User: What surface does this nanobody cover? Its target is a Cyanophyceae response regulator with CheY-like receiver, AAA-type ATPase and DNA-binding domains, possibly represented here by just one domain.

Target: MPLILIVDDAQFTRRVICKSLQKQGYITREASNGREAIGLLDEEVPDCILLDLLMPEFDGWDVLTFLKENNYQIPVIVITADIQETSRQHCFELGAKAVINKPPKPDELNNALKKILGCTEENAR

Starting nanobody: QVQLVESGGGLVQAGGSLRLSCAASGSTSGINLPGWYRQAPGKQRELVATIIIRGATYYADSVKGRFTISRDNAKNTVYLQMNSLKPEDTAVYYCRHDKVSYGGTESYWGQGTQVTVSS

A model of the two together, with the target as the first chain:
Amino acid sequence: MPLILIVDDAQFTRRVICKSLQKQGYITREASNGREAIGLLDEEVPDCILLDLLMPEFDGWDVLTFLKENNYQIPVIVITADIQETSRQHCFELGAKAVINKPPKPDELNNALKKILGCTEENAR
Amino acid sequence: QVQLVESGGGLVQAGGSLRLSCAASGSTSGINLPGWYRQAPGKQRELVATIIIRGATYYADSVKGRFTISRDNAKNTVYLQMNSLKPEDTAVYYCRHDKVSYGGTESYWGQGTQVTVSS
């Protein structure tokens, strides 16, 4: 089962997303900030990261930059409360695979995950 | 349970170099996310550099290409090599270590070491 790391400083938001994904058959892990997120990469490399941009100290932009500069191949879906078009473009320049507004609609998130993870499951029948 | 001691700070001319060290002692098992922060007078503490156990690094834009974080696990010591120093680098530099796991994060800080860069 795919492992999804959810990175968001809001505990309620993380729990809602985690429960929804677990019902879809995903394994979920949580990080409450960006430093915790990059530290957890030593424990287990997730199949996808759901990443909030707006966090204190080490934010989602820092996580995206860290992943790109260190050549991680982990797909990232950005989930953010408010994003200007220029910021959306910058997310893609830093390697994000999708950008979804908070609160994420379950169908939108599920479709993005299936598209991203379907590339790794192309041989599934 | 973890004690962090910074050293290597001091006064240096612009363009000079310093090497900071952070020695960890005590219950150091599980420490996996060392980093350096700095705080200039009147400003908030900011992350300068961090490194994970697998060796991936992060640098603040203001120090990229000039500073290098590294560690020696046998000595439980983390280093910050600071080259091409500028007056803007003047700050108290703090070592931080985290124990990061799915059960949560424990954070430890050193006392700080002063770096002063004169023009």

Advisor: Mainly two target helices. One carries R35 among the acidic E36, D42 and E43, and the other presents F66 and N70, with the loop aromatics F58 and Y72 nearby. Both chains are numbered sequentially, without an antibody scheme. All structures and binding effects come from evaluating computer models, not from measurement. Each trial is compared with the parent sequence, the best design so far.

User: T to Q at position 50 with G to D at 104: good idea or bad idea for binding?

Advisor: Bad idea; predicted binding drops. In CDR2, Q50 keeps threonine's hydrogen bond to the target's R35. In CDR3, G104 grazes the target's E36, whereas D104 finds no lasting partner, perhaps because like charges repel. The binder also loses L33's backbone bond to R35 and V100's contact with target G39. Either mutation could be responsible.

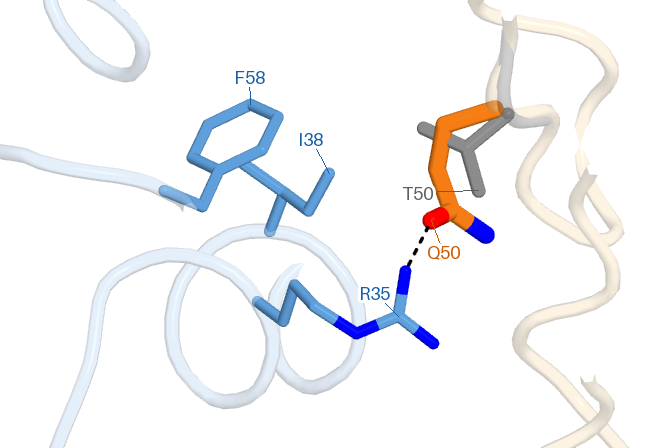
T to Q at position 50 near target R35, I38 and F58, with the old side chain gray, the new one orange and target residues blue. Each close-up shows one of several predicted models, with close polar atoms joined by dashes; the text counts only contacts that most of the models share.

User: Claim: A to Y at position 56 improves on the parent sequence. Agree or disagree?

Advisor: Disagree; it is predicted to bind far worse. A56 in CDR2 rests against the target's F66, N70 and Y72. Tyrosine might seem suited to those aromatic neighbors, but this variant has no reliable modelled placement, so contacts cannot explain the drop.

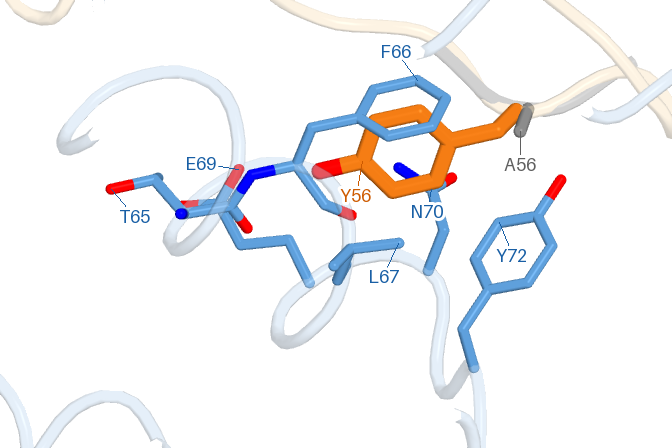
A to Y at position 56, overlaid on the earlier design's pose, near target F66, N70 and Y72.

User: What consequence does I to V at position 52 with A to V at 56 have for binding?

Advisor: Predicted binding becomes much weaker. I52 in CDR2 lies against the target's I38, D42 and F66, the last shared with A56. Shortening one side chain and branching the other may upset their joint fit, but no dependable pose emerges to check that.

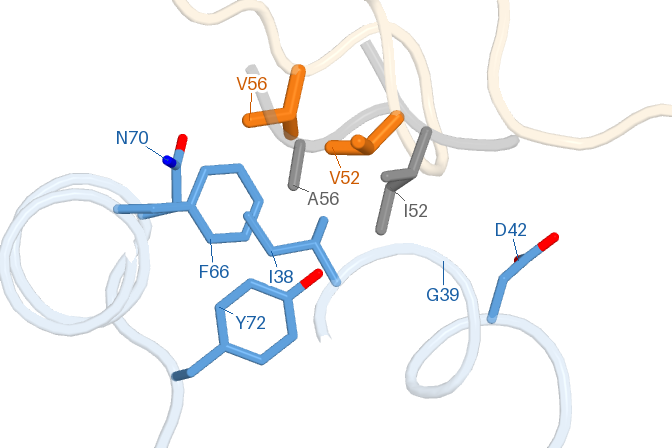
Valines at positions 52 and 56, with target I38, D42, F66 and N70.

User: T to D at position 57 and S to G at 101: good idea or bad?

Advisor: Bad; computed binding falls sharply. The binder's T57 bonds to target N70 through its backbone, and S101 only brushes target L40. Added negative charge or a floppier CDR3 could matter, but the variant's position on the target is too uncertain to tell.

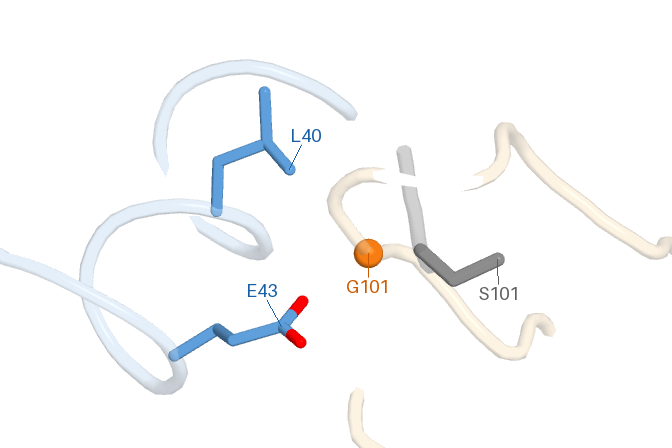
S to G at position 101, near target L40 and E43.

User: Claim: A to Y at position 56 plus V to T at 100 makes a better binder. Agree?

Advisor: Disagree; it is expected to bind far worse. V100 in CDR3 covers the target's E36, G39 and L40, and threonine puts a hydroxyl into that partly greasy spot. No convincing complex forms in the model. The tyrosine alone already does that, so threonine's effect stays unknown.

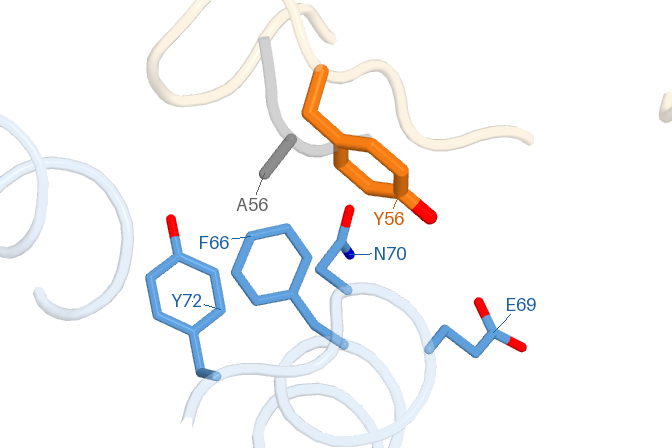
A to Y at position 56, beside target F66, E69, N70 and Y72.

User: What does L to Y at position 33 with V to I at 100 do to binding?

Advisor: It weakens in the prediction. Y33 in CDR1 keeps leucine's backbone bond to target R35 and its contacts with R35 and I38, and adds G39. I100 still touches the target's G39 and L40 but loses E36. Two larger side chains may fit this stretch of helix less comfortably.

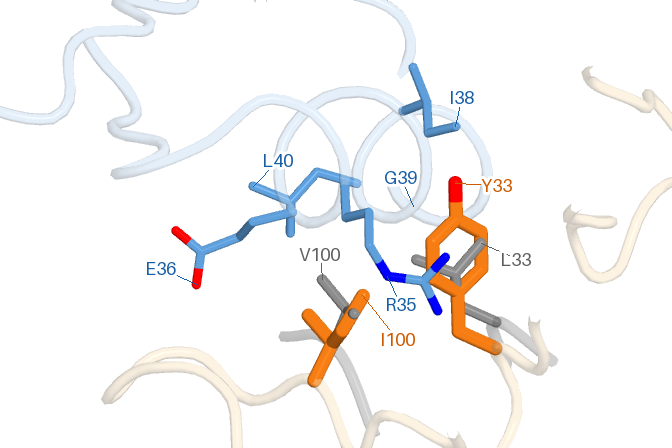
L to Y at position 33 and V to I at 100, along target R35, E36, I38, G39 and L40.

User: T to R at position 57 with Y to I at 58: good idea or bad?

Advisor: Bad, with a large predicted loss. Next to T57's backbone bond with target N70, the binder's Y58 nestles against target F58, D62 and F66 and hydrogen-bonds to D62. Isoleucine has neither ring nor hydroxyl, a plausible cost, though the pose is unresolved and arginine may contribute.

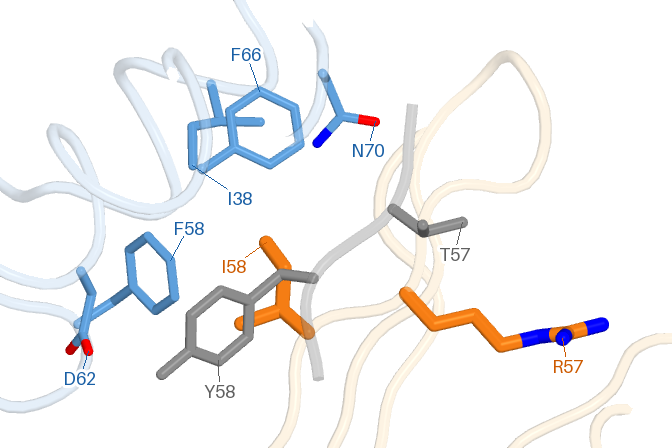
T to R at position 57 and Y to I at 58, with target F58, D62, F66 and N70.

User: Claim: I to R at position 53 beats the parent sequence. Agree or disagree?

Advisor: Agree, it is predicted to bind better. I53 in CDR2 touches the target's D42 and bonds to it through the backbone. R53 keeps both interactions and adds a hydrogen bond to D42's own backbone. A long, positive side chain probably suits this acidic helix end better than a hydrocarbon. R53 joins the parent sequence.

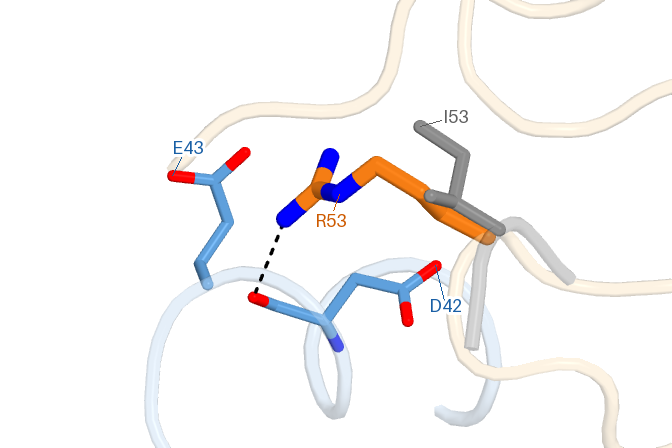
I to R at position 53, beside target D42 and E43.

User: How does G to D at position 35 affect binding?

Advisor: Modelled binding becomes weaker. This CDR1 glycine hardly meets the target's R35, while aspartate forms a salt bridge with it. However, the binder's L33 and T50 both lose their hydrogen bonds to that arginine. The new pairing seems to disrupt an arrangement worth more than it supplies.

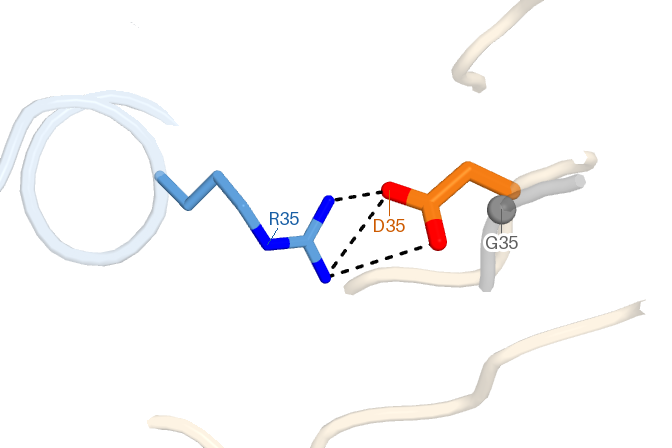
G to D at binder position 35, facing target R35.

User: Y to L at position 102 and T to I at 105: good idea or bad?

Advisor: Neither, really; predicted binding holds steady. In CDR3, Y102 lies against the target's R29, L40 and E43 and hydrogen-bonds to E44, whereas leucine only skims R29 and L40. I105 still touches target E36 but lacks threonine's hydrogen bond. A new salt bridge from the binder's R53 to E43 may compensate. The parent sequence stays.

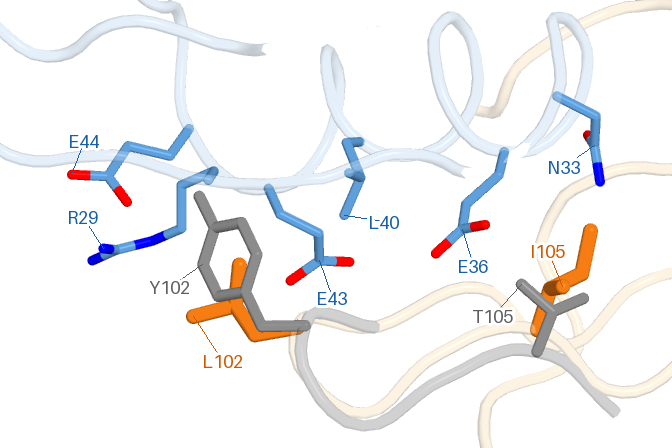
Y to L at position 102 and T to I at 105, with target R29, E36, L40, E43 and E44.

User: Claim: R to E at position 96 gives a better binder. Agree?

Advisor: Disagree; computed binding is worse. R96 in CDR3 sits against the target's R35, positive beside positive, and glutamate turns that into a salt bridge. The binder also gains bridges from R45 to target E57 and from R53 to target E43, so the contacts leave the decline unexplained.

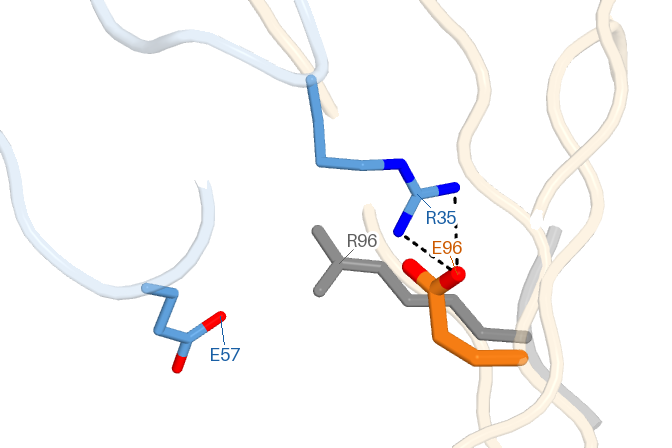
R to E at position 96, with target R35 and E57.

User: What follows from I to T at position 52 together with A to Y at 56?

Advisor: Predicted binding becomes stronger. T52 gives up the target's I38, keeps touching D42 and F66, and adds a hydrogen bond to D42. Y56 meets target F66, N70 and Y72, as alanine does. The binder's N32 gains a bond to target E43, while R53 and Y102 shed some packing. Since this tyrosine fares badly in earlier trials, it probably depends on its surroundings: the smaller T52, the inherited R53, or both. Both mutations are carried forward.

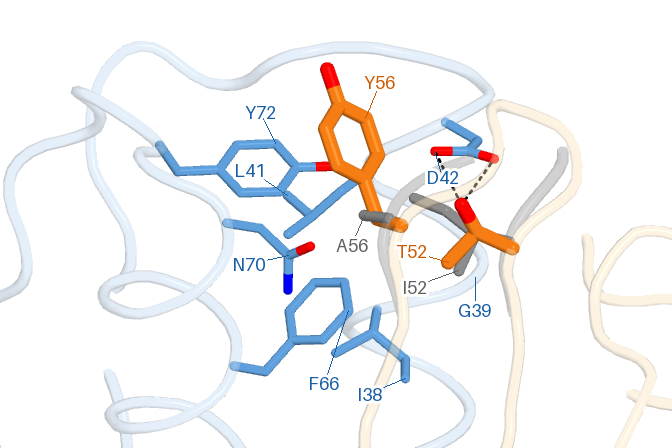
I to T at position 52 and A to Y at 56, with target I38, D42, F66, N70 and Y72.

User: R to Y at position 96 and D to N at 98: good idea or bad?

Advisor: Bad; expected binding plunges. Both CDR3 charges disappear: R96 beside the target's R35, and D98, which forms a salt bridge with it. Losing that bridge is a reasonable suspect, but the mutations come together and yield no trustworthy pose.

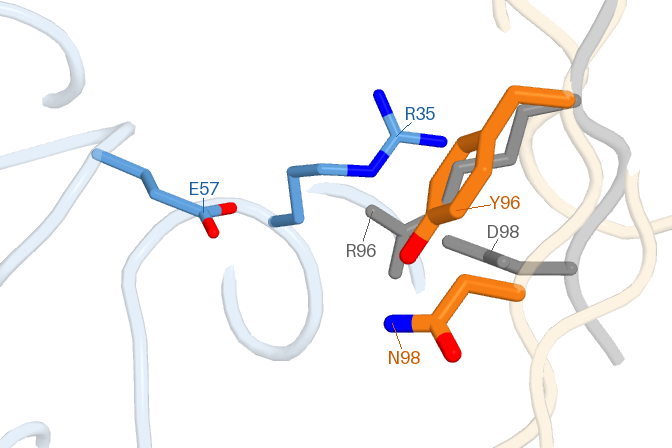
R to Y at position 96 and D to N at 98, overlaid on the earlier design's pose, near target R35 and E57.

User: Claim: P to M at position 34 with G to S at 104 improves binding. Agree or disagree?

Advisor: Agree, the prediction improves. Neither proline nor methionine at this CDR1 position has steady target contact. S104 replaces glycine's glancing touch with a backbone hydrogen bond to target E36, although the binder's L33 and R54 each lose a hydrogen bond. The new bond may help, or methionine may reshape its loop. Both enter the parent sequence.

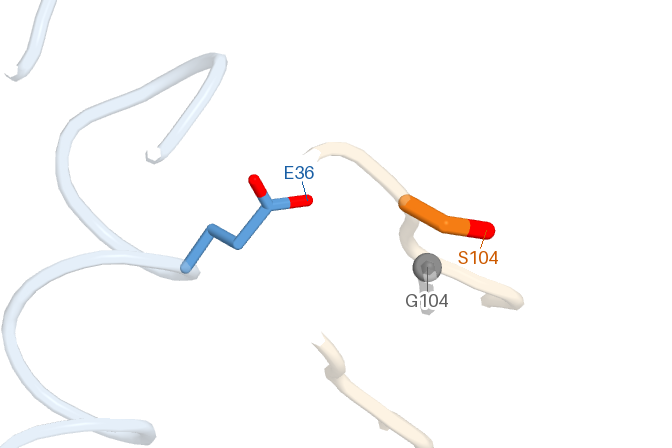
G to S at position 104, beside target E36.

User: What consequence does Y to I at position 56 with Y to Q at 102 have?

Advisor: Essentially none for predicted binding. I56 keeps the target's F66 and N70 but loses Y72. Q102 stays against target R29, trading tyrosine's L5 and L40 contacts and E44 bond for contact with E30 and a bond to its backbone. These exchanges and smaller shifts nearby appear to balance, so the parent sequence stands.

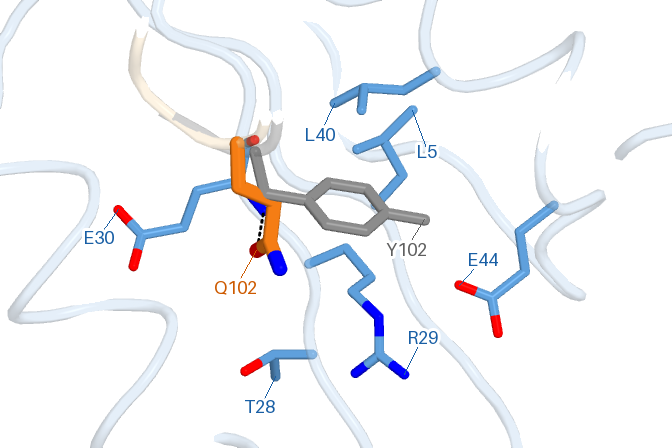
Y to Q at position 102, with target L5, R29, E30, L40 and E44.

User: Which design comes out best overall?

Advisor: The one carrying M34, T52, R53, Y56 and S104. It has a confidently modelled interface and is predicted to bind far better than the start.

Final nanobody: QVQLVESGGGLVQAGGSLRLSCAASGSTSGINLMGWYRQAPGKQRELVATITRRGYTYYADSVKGRFTISRDNAKNTVYLQMNSLKPEDTAVYYCRHDKVSYGSTESYWGQGTQVTVSS

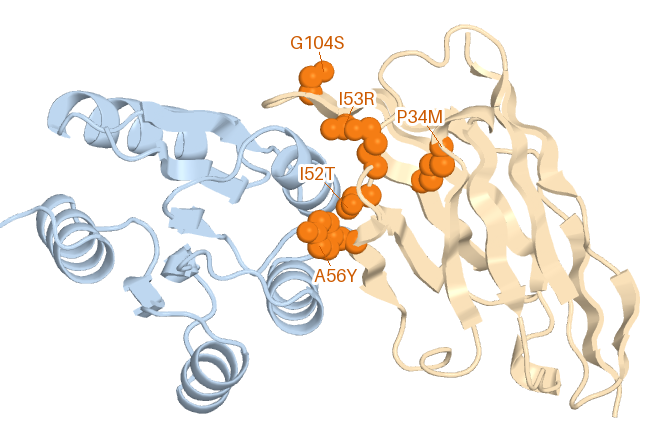
The final complex, with the target pale blue, the binder pale orange and side chains that differ from the start as orange spheres.

User: What does this target want from a binder?

Advisor: The predictions favor polar and positive CDR2 residues at the target's D42 and E43: a small hydroxyl at binder position 52 and arginine at 53. Around target F66 they favor tyrosine at 58 and, alongside T52 and R53, tyrosine or perhaps isoleucine at 56.

The target's R35 is best left with the binder's Y37, T50, R96 and D98 around it, and L33 and V100 along its helix. Target E36 takes hydrogen bonds from binder positions 103 to 105, with serine favored at 104 when paired with M34. Position 102 appears tolerant.

The predictions discourage adding acids at binder positions 35 or 96 just to pair with R35, enlarging 33 and 100 together, removing both charges at 96 and 98, or enlarging 56 in the original CDR2.